The binder, an antibody Fv, covered a mostly helical surface of the group-specific protein from Bacilli. On this surface, a patch of leucine, isoleucine, methionine and aromatic side chains lay among several glutamates and aspartates.

Target sequence: MYKELSSGVKISITRSISTSFESYLASIGWDEERFSMEDFIASWQSYFQQNAAWIEKIPSDVLMSTEFHEEMAQKIDEVIAKILNEEPTAKQVETIEALQKGLDTNYTYDCKAEAAYIEQLLKEKQK

Starting Fv: VH: EVQLVESGGGLVQPGGSLRLSCAASGFTFGDYWMNWVRQAPGKGLEWVANIRGDGSKTYYVDSVRGRFTISRDNAKNSLYLQMNSLRAEDTAVYYCARASTTSGFPYYLHLPYWGQGTLVTVSS VL: DIQMTQSPSTLSASVGDRVTITCRASQSILTALAWYQQKPRKAPKLLIYKASTLQSGVPSRFSGSGSGTEFTLTISSLQPDDFATYYCQQALGALLTFGGGTKVEIK

This is the structural model for those sequences.
Amino acid sequence: MYKELSSGVKISITRSISTSFESYLASIGWDEERFSMEDFIASWQSYFQQNAAWIEKIPSDVLMSTEFHEEMAQKIDEVIAKILNEEPTAKQVETIEALQKGLDTNYTYDCKAEAAYIEQLLKEKQK
Amino acid sequence: EVQLVESGGGLVQPGGSLRLSCAASGFTFGDYWMNWVRQAPGKGLEWVANIRGDGSKTYYVDSVRGRFTISRDNAKNSLYLQMNSLRAEDTAVYYCARASTTSGFPYYLHLPYWGQGTLVTVSS
Amino acid sequence: DIQMTQSPSTLSASVGDRVTITCRASQSILTALAWYQQKPRKAPKLLIYKASTLQSGVPSRFSGSGSGTEFTLTISSLQPDDFATYYCQQALGALLTFGGGTKVEIK
């Protein structure tokens, strides 16, 4: 099942999840009230159907199995938790602090991925 | 060692008010989402409210919205529940519970730590 | 908004029995599900989180499975200490929801 996949396929799966999750949260402005697990999963499925070769490397009987779906759910949870728990870098904190002082804003952020979103948001406001 | 100790329960008439407190120790209080969960006599568990570690976000079950206010004082390691316009159906044991996550985004809010509860009785 | 339907509401069993309790979510919660044990006049105790991860100190006879909308708690060989009420809880997002509970009684 998932554990039997090659390292290359596992890495590609992890990247597809993390890319899709960060893109989805950015698309809803990191707003907790707008978050939908079903919407995220649909976005991730759309992403890998268009962009990921790894799906072709998994036998169709495996893709349809209950065991594989449970393993994938656990992997998705693991990747999401890692993203949400990774602290912002010192450089991100400094950059955002300077931007917010210049713009007189007070956005908050709790993880590296959110900090990246806020930094981009603030840079767009400077234009 | 994580400890949560509730206080402030008692007997109150319908329409009355009561303020519950939860004293926390053994962890960095301001890092965690905190919750109130209640259980009416002979009934199941009902989540009531939660509050983000920094106090910036609060959420409530619909039946208490507008009547109950969750708050925290991180300097005092204390969680509060102000209960106004109390009704008979608010009669329950109220538990203070700490969520598992320090993330600001409310994901995986399971409850590994609970107090022993404080009884609120709303009766005429 | 996510409703949790737990079954059965009451279950009679003997020591040594295999016990299975189910919980169904009204929409997908992926693996954001926890199981709790509660004894009379005591606070609930976390048994399982992330649908299948055993909390530290919980006996290995407890196991959880499922993802999406359907979840199962299994006690492989019921012990005297396991007669209690069990609750599932969805942990997705800020609005938490418990199932109605399953009371496991001595047959």
């Amino acid at each position: 099942m998932y554990k039997e996949l090659s390292s290359g396929v596992k890495i590609s799966i992890t990247r597809s999840i993390s890319t899709s999750f960060e893109s989805y949260l950015a698309s809803i402005g990191w707003d907790e009230e707008r978050f939908s697990m079903e919407d995220f999963i649909a976005s991730w499925q759309s992403y890998f159907q268009q962009n990921a070769a790894w799906i072709e490397k998994i036998p169709s009987d495996v893709l349809m199995s209950t065991e594989f779906h449970e393993e994938m759910a656990q992997k998705i949870d693991e990747v999401i938790a890692k993203i949400l728990n990774e602290e912002p870098t010192a450089k991100q904190v400094e950059t955002i602090e300077a931007l917010q002082k210049g713009l007189d804003t007070n956005y908050t952020y709790d993880c590296k991925a959110e900090a990246a979103y806020i930094e981009q948001l603030l840079k767009e406001k400077q234009k | 060692e994580v400890q949560l100790v509730e206080s402030g329960g008692g007997l109150v008439q319908p329409g009355g008010s009561l303020r519950l407190s939860c004293a926390a120790s053994g962890f960095t209080f301001g890092d965690y989402w905190m919750n109130w969960v209640r259980q009416a006599p002979g009934k199941g568990l009902e989540w009531v409210a939660n509050i983000r570690g920094d106090g910036s976000k609060t959420y409530y079950v619909d039946s208490v919205r507008g009547r109950f206010t969750i708050s925290r004082d991180n300097a005092k390691n204390s969680l509060y529940l102000q209960m106004n316009s109390l009704r008979a159906e608010d009669t329950a044991v109220y538990y203070c519970a700490r969520a598992s996550t320090t993330s600001g985004f409310p994901y995986y809010l399971h409850l590994p730590y609970w107090g022993q509860g404080t009884l609120v009785t709303v009766s005429s | 908004d996510i409703q949790m339907t737990q079954s059965p509401s009451t279950l009679s069993a003997s020591v040594g029995d295999r016990v299975t309790i189910t919980c169904r979510a009204s929409q997908s919660i992926l693996t954001a599900l926890a199981w709790y044990q509660q004894k009379p006049r005591k606070a609930p105790k976390l048994l399982i989180y992330k649908a299948s991860t055993l909390q530290s100190g919980v006996p290995s006879r407890f196991s959880g499975s499922g993802s999406g909308t359907e979840f199962t708690l299994t006690i492989s060989s019921l012990q005297p200490d396991d007669f209690a009420t069990y609750y599932c809880q969805q942990a997705l997002g800020a609005l938490l929801t418990f199932g109605g509970g399953t009371k496991v009684e001595i047959k």

All structures and binding effects described here were computed predictions, and none was measured in a laboratory. Antibody residues are marked HC (heavy chain) or LC (light chain) and numbered sequentially along each chain. Each candidate was made from the parent, meaning the best design so far.

In the starting model, HC Phe105, HC Tyr107, LC Leu30 and LC Leu92 covered the nonpolar patch. Around them, HC Arg52 and HC Lys57 formed salt bridges with target Asp110 and Glu32, respectively, while the light chain made hydrogen bonds to target Glu38, Gln74 and Asp77.

## Candidate 1: HC G104A

This mutation added a methyl group to HC Gly104, a CDR-H3 residue that only grazed target Glu32 and Asp110. The candidate was predicted to bind far worse than the parent. It could not be placed reliably on the target, so its contacts were unknown. Glycine fits tight spaces and allows backbone angles that other residues resist, and the loop may have relied on either property.

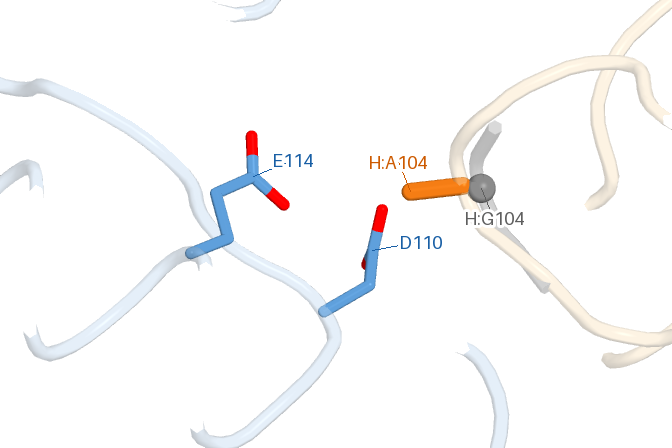
HC G104A laid onto the parent's pose near target Asp110 and Glu114, with the old side chain gray, the new one orange and target residues blue. These views use one predicted model apiece and draw its polar contacts as dashes; some don't hold up in repeat predictions, and the text doesn't count them.

## Candidate 2: LC S52T

In CDR-L2, LC Ser52 made a hydrogen bond to target Gln74. With threonine in its place, predicted binding was about the same, and the parent was kept. Threonine preserved that bond, probably because it also carries a hydroxyl. Elsewhere, HC Tyr59 gained a hydrogen bond to target Glu32, and LC Thr31 lost its bond to target Asp77.

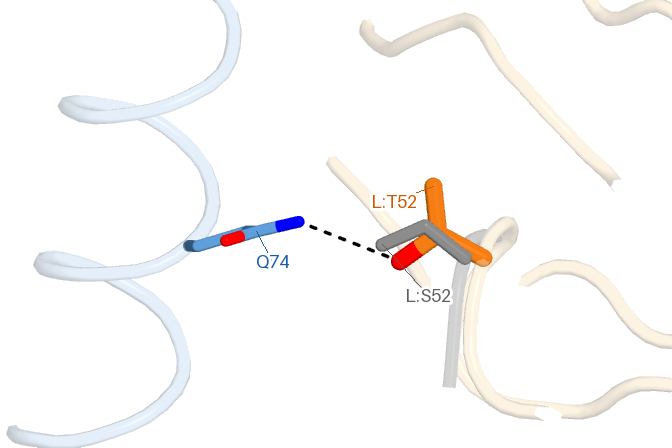
LC S52T beside target Gln74.

## Candidate 3: HC Y59H/G104H

Histidine replaced both HC Tyr59, which rested against target Glu33 from CDR-H2, and HC Gly104, near target Glu32 and Asp110. The pair was predicted to bind much worse and yielded no dependable complex. Since alanine alone had been damaging at HC position 104, losing the glycine was a plausible cause, although HC Y59H could have contributed.

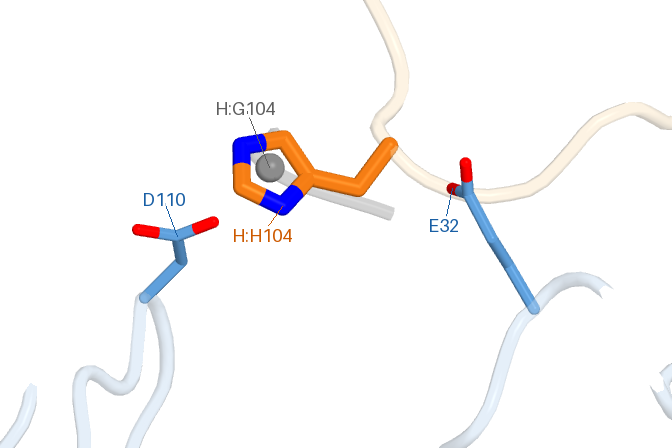
HC G104H with target Glu32 and Asp110.

## Candidate 4: LC T31Y

LC Thr31 in CDR-L1 lay against target Ala73 and Asp77 and hydrogen-bonded to the latter. Changing it to tyrosine made predicted binding far worse. The model gave no trustworthy arrangement to inspect, but a large ring may have fitted poorly so close to the target helix. Loss of the hydrogen bond seemed an insufficient explanation, because candidate 2 had shed it at no evident cost.

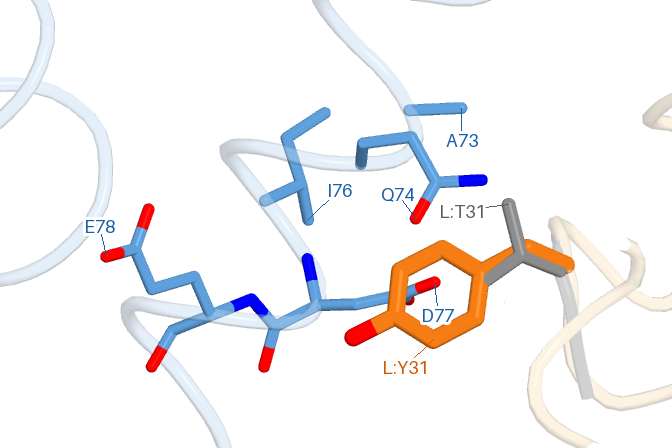
LC T31Y overlaid on the parent's pose, among target Ala73, Gln74, Ile76, Asp77 and Glu78.

## Candidate 5: HC S103T

HC Ser103 in CDR-H3, which brushed target Leu84 and Asn85, became threonine. This candidate was predicted to bind about as well as the parent and was not carried forward. The threonine did settle against target Leu84, but that small addition to the packing apparently counted for little.

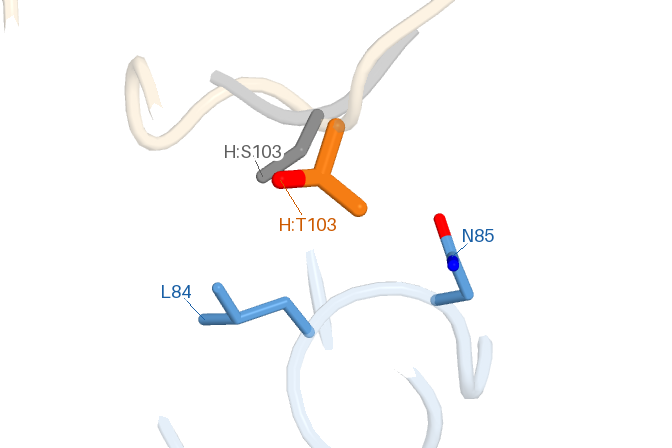
HC S103T next to target Leu84 and Asn85.

## Candidate 6: HC F105Y/LC Q27G

HC Phe105, nestled among target Leu25, Glu32, Phe35 and Leu84, received a hydroxyl. LC Gln27 in CDR-L1, which contacted target Glu38, lost its side chain. The prediction was for far worse binding, with no reliable placement of the antibody. Burying a hydroxyl among nonpolar groups is costly, and glycine could have removed packing or loosened CDR-L1. Neither mutation was tried alone, so either might have been responsible.

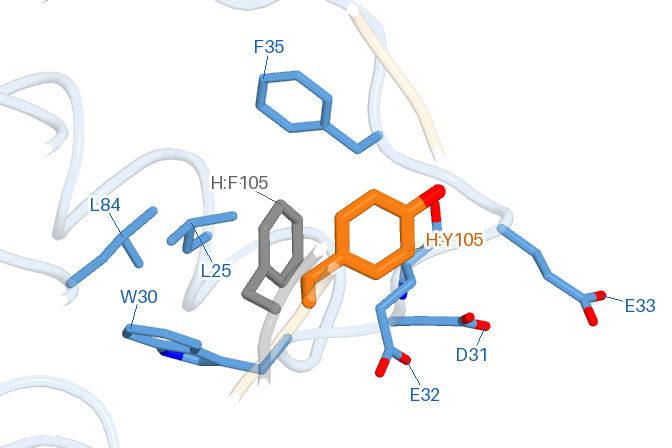
HC F105Y laid onto the parent's pose, with target residues including Leu25, Trp30, Glu32, Phe35 and Leu84.

## Candidate 7: HC K57N/Y107R

Asparagine replaced HC Lys57, the CDR-H2 salt-bridge partner of target Glu32. Arginine replaced HC Tyr107, which covered target Met37, Ile80 and Leu84 and hydrogen-bonded to target Asp77. This combination was predicted to bind far worse, and its contacts could not be assigned. Asparagine cannot form a salt bridge, and arginine is a poor substitute for a ring on a nonpolar surface, so both changes may have hurt.

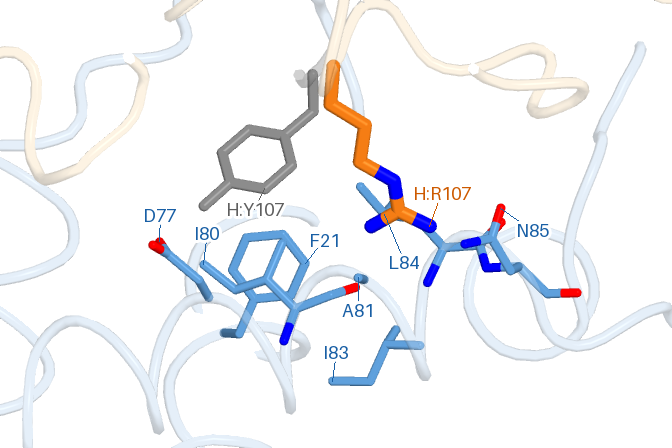
HC Y107R superimposed on the parent's pose, with target residues including Asp77, Ile80 and Leu84.

## Candidate 8: HC T102K/LC L92K

Lysines went in at HC Thr102 in CDR-H3, which scarcely reached target Asn85, and LC Leu92 in CDR-L3, which sat against target Phe35 and Met37. Predicted binding fell sharply, and no convincing complex emerged. The effects could not be separated, but a charge facing phenylalanine and methionine was a likely liability. Even on an acidic target, a lysine generally needs water or a polar partner within reach.

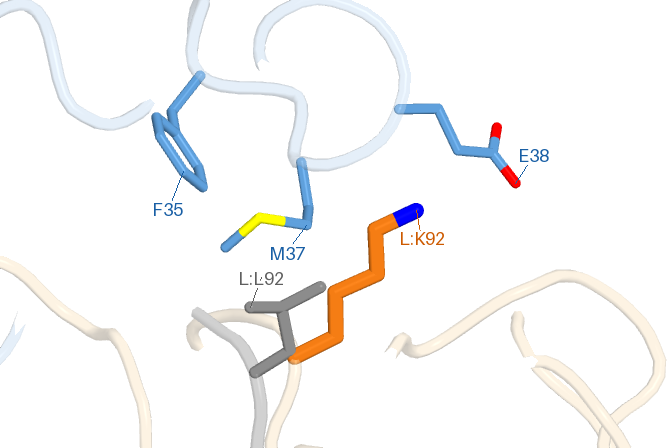
LC L92K with target Phe35, Met37 and Glu38.

## Candidate 9: HC S103L/LC T31I

Two small polar residues became hydrophobic: HC Ser103, at the fringe of target Leu84 and Asn85, and LC Thr31, against target Ala73 and Asp77. The candidate was predicted to bind much worse, and its position on the target was uncertain. Together with candidate 4, this suggested that LC position 31 disfavored larger, less polar side chains, though the leucine's share remained unknown.

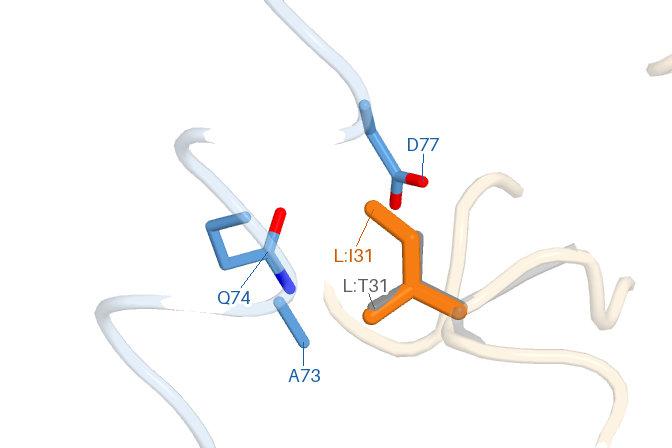
LC T31I laid onto the parent's pose beside target Ala73, Gln74 and Asp77.

## Candidate 10: HC P106H

HC Pro106 in CDR-H3 leaned on target Glu32. With histidine there, the antibody was predicted to bind far worse and had no well-defined place on the target. Proline restricts the backbone, so it may have held its neighbors, HC Phe105 and HC Tyr107, in position over the nonpolar patch.

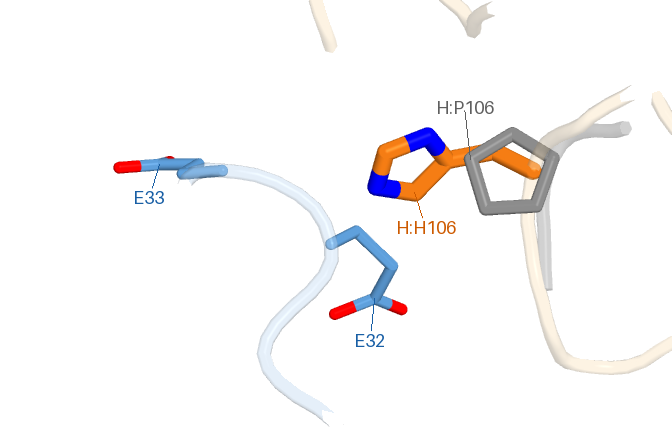
HC P106H overlaid on the parent's pose near target Glu32 and Glu33.

## Candidate 11: LC S28N

LC Ser28 in CDR-L1 touched target Glu38 and shared a backbone hydrogen bond with it. The asparagine variant was predicted to bind better and became the parent.

LC Asn28 kept the same contacts, and the differences appeared elsewhere. LC Lys50 gained a salt bridge to target Asp77, while LC Thr31 and LC Ser52 lost their hydrogen bonds to target Asp77 and Gln74, respectively. A small shift in how the light chain sat may have helped, but the contacts at the mutated position did not explain the gain.

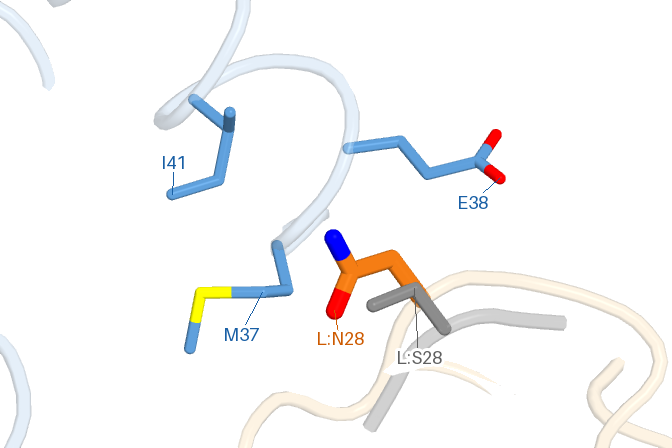
LC S28N with target Met37, Glu38 and Ile41.

## Candidate 12: HC S103I

In the parent carrying LC S28N, HC Ser103 still only skimmed target Leu84 and Asn85. Mutation to isoleucine left predicted binding essentially unchanged, and the serine stayed. The larger side chain packed against both target residues, yet, as with threonine, closer contact here seemed to bring no net benefit.

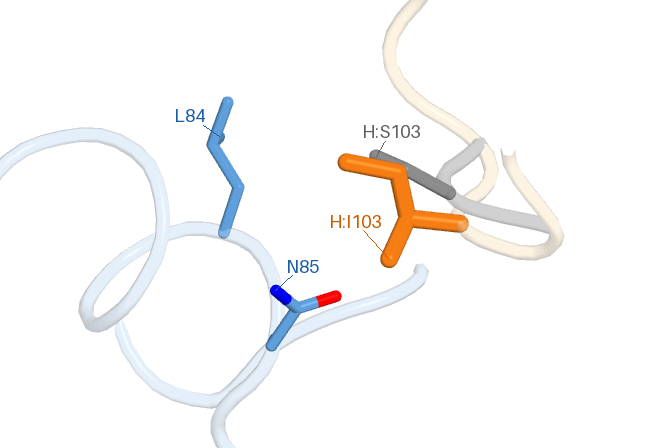
HC S103I beside target Leu84 and Asn85.

## Candidate 13: HC Y59K/LC L95R

HC Tyr59, lying against target Glu33, became lysine. LC Leu95 in CDR-L3, which had no consistent contact with the target, became arginine. Together they were predicted to bind better, and both were carried forward.

HC Lys59 packed against target Glu32 and Glu33 and formed salt bridges with them, while HC Gly104 gained a backbone hydrogen bond to target Asp110. LC Arg95 made no lasting contact. The lysine's charge pairing was the most visible explanation, but the arginine might have added longer-range attraction or altered its loop, so the credit belonged to the pair.

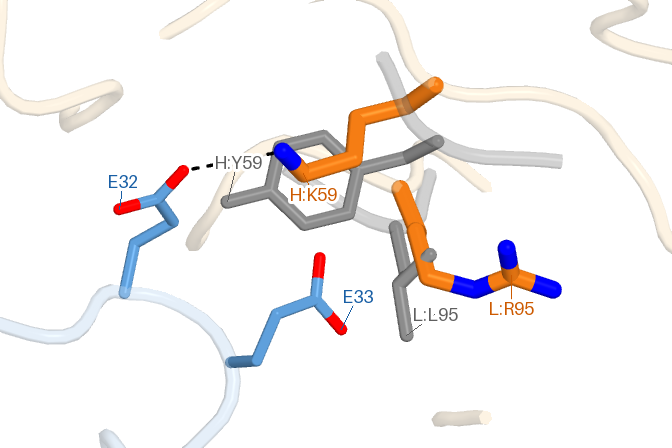
HC Y59K/LC L95R with target Glu32 and Glu33.

## Candidate 14: HC S103I

Isoleucine was tried again at HC Ser103, which remained in marginal contact with target Leu84 and Asn85 in the updated parent. The prediction showed no appreciable change in binding, and the mutation was left out. Isoleucine once more packed against both residues, supporting the inference that this spot accepted extra bulk without rewarding it.

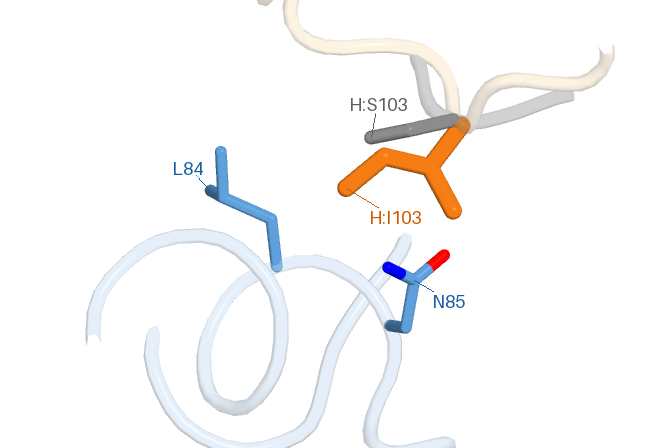
HC S103I near target Leu84 and Asn85.

## Candidate 15: LC L92I

LC Leu92, in contact with target Phe35 and Met37, was exchanged for its isomer, isoleucine. The candidate was predicted to bind about as well as the parent, which was retained. Isoleucine reached the same target residues. Set beside the lysine in candidate 8, this suggested that nonpolar character mattered more here than exact branching.

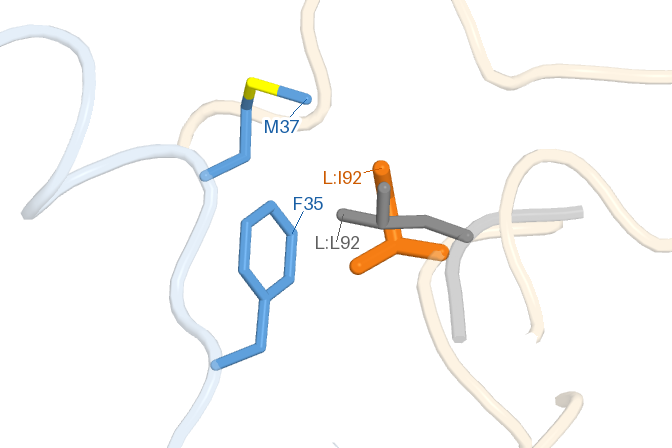
LC L92I against target Phe35 and Met37.

## Candidate 16: HC G104D/LC I29L

Aspartate replaced HC Gly104, now linked to target Asp110 by a backbone hydrogen bond. Leucine replaced LC Ile29 in CDR-L1, which lightly touched target Met37. This candidate was predicted to bind worse and was set aside.

HC Asp104 kept the backbone bond and packed against target Asp110, but its negative charge sat close to target Asp110 and Glu114. LC Leu29 still only grazed target Met37, and LC Gln27 lost its packing against target Glu38. Charge repulsion probably contributed, although the light-chain mutation could not be excluded. Charge could not explain the earlier alanine result, so glycine's size or flexibility likely mattered too.

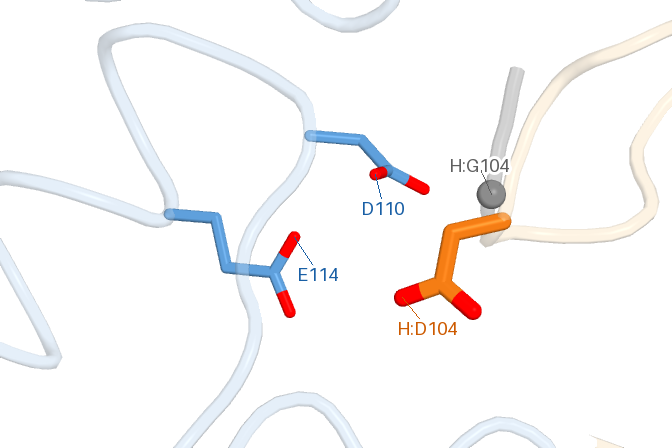
HC G104D with target Asp110 and Glu114.

## Candidate 17: HC Y108N

HC Tyr108 in CDR-H3 rested against target Asp77, though in this parent it lacked the hydrogen bond seen at the start. With asparagine in its place, the antibody was predicted to bind far better, and the mutation was kept.

HC Asn108 hydrogen-bonded to target Asp77, while the backbone bond between HC Gly104 and target Asp110 disappeared. A compact amide may have met the carboxylate more comfortably than a bulky ring, particularly with HC Tyr107 and LC Lys50 converging on the same residue.

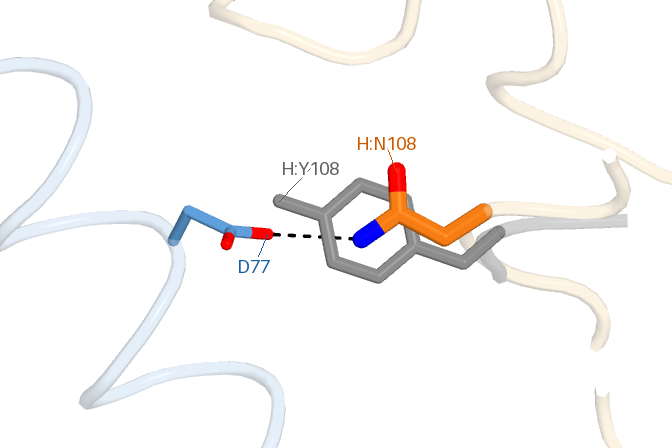
HC Y108N beside target Asp77.

## The resulting design

Candidate 17 was the best design overall. It carried HC Y59K/Y108N and LC S28N/L95R and was predicted to bind far better than the starting antibody.

Final Fv: VH: EVQLVESGGGLVQPGGSLRLSCAASGFTFGDYWMNWVRQAPGKGLEWVANIRGDGSKTKYVDSVRGRFTISRDNAKNSLYLQMNSLRAEDTAVYYCARASTTSGFPYNLHLPYWGQGTLVTVSS VL: DIQMTQSPSTLSASVGDRVTITCRASQNILTALAWYQQKPRKAPKLLIYKASTLQSGVPSRFSGSGSGTEFTLTISSLQPDDFATYYCQQALGARLTFGGGTKVEIK

Its interface was modelled with confidence. HC Phe105 also reached target Trp30, and LC Ser52 again hydrogen-bonded to target Gln74. In the framework, LC Gly66 formed a backbone hydrogen bond with target Glu70, and LC Ser67 lay against that same residue.

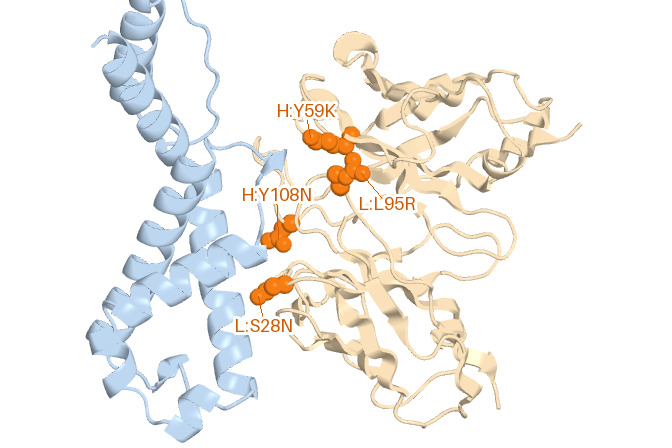
The whole final complex, with the target pale blue, the binder pale orange and the side chains that differ from the start as orange spheres.

## What this target wanted from a binder

The predictions favored a nonpolar center: HC Phe105 against target Leu25, Trp30, Phe35 and Leu84, HC Tyr107 over target Ile80 and Leu84, and leucine or isoleucine at LC position 92 against target Phe35 and Met37. LC Leu30, never varied, extended this cover to target Ala73 and Ile76. HC Gly104 and HC Pro106 appeared to maintain the loop shape that presented the rings.

Around that center, they favored positive charges and hydrogen-bond donors matched to particular acids. HC Lys57 and HC Lys59 faced target Glu32 and Glu33, HC Arg52 paired with target Asp110, and LC Lys50, HC Tyr107 and HC Asn108 engaged target Asp77. Asparagine was preferred to tyrosine at HC position 108, and to serine at LC position 28 beside target Glu38.

Extra packing at HC position 103 brought no predicted gain. The predictions argued most directly against replacing HC Gly104 or HC Pro106 and against bulk at LC position 31. Less certainly, because the mutations came in pairs, they disfavored new polar or charged groups on the nonpolar patch and negative charge near target Asp110 and Glu114.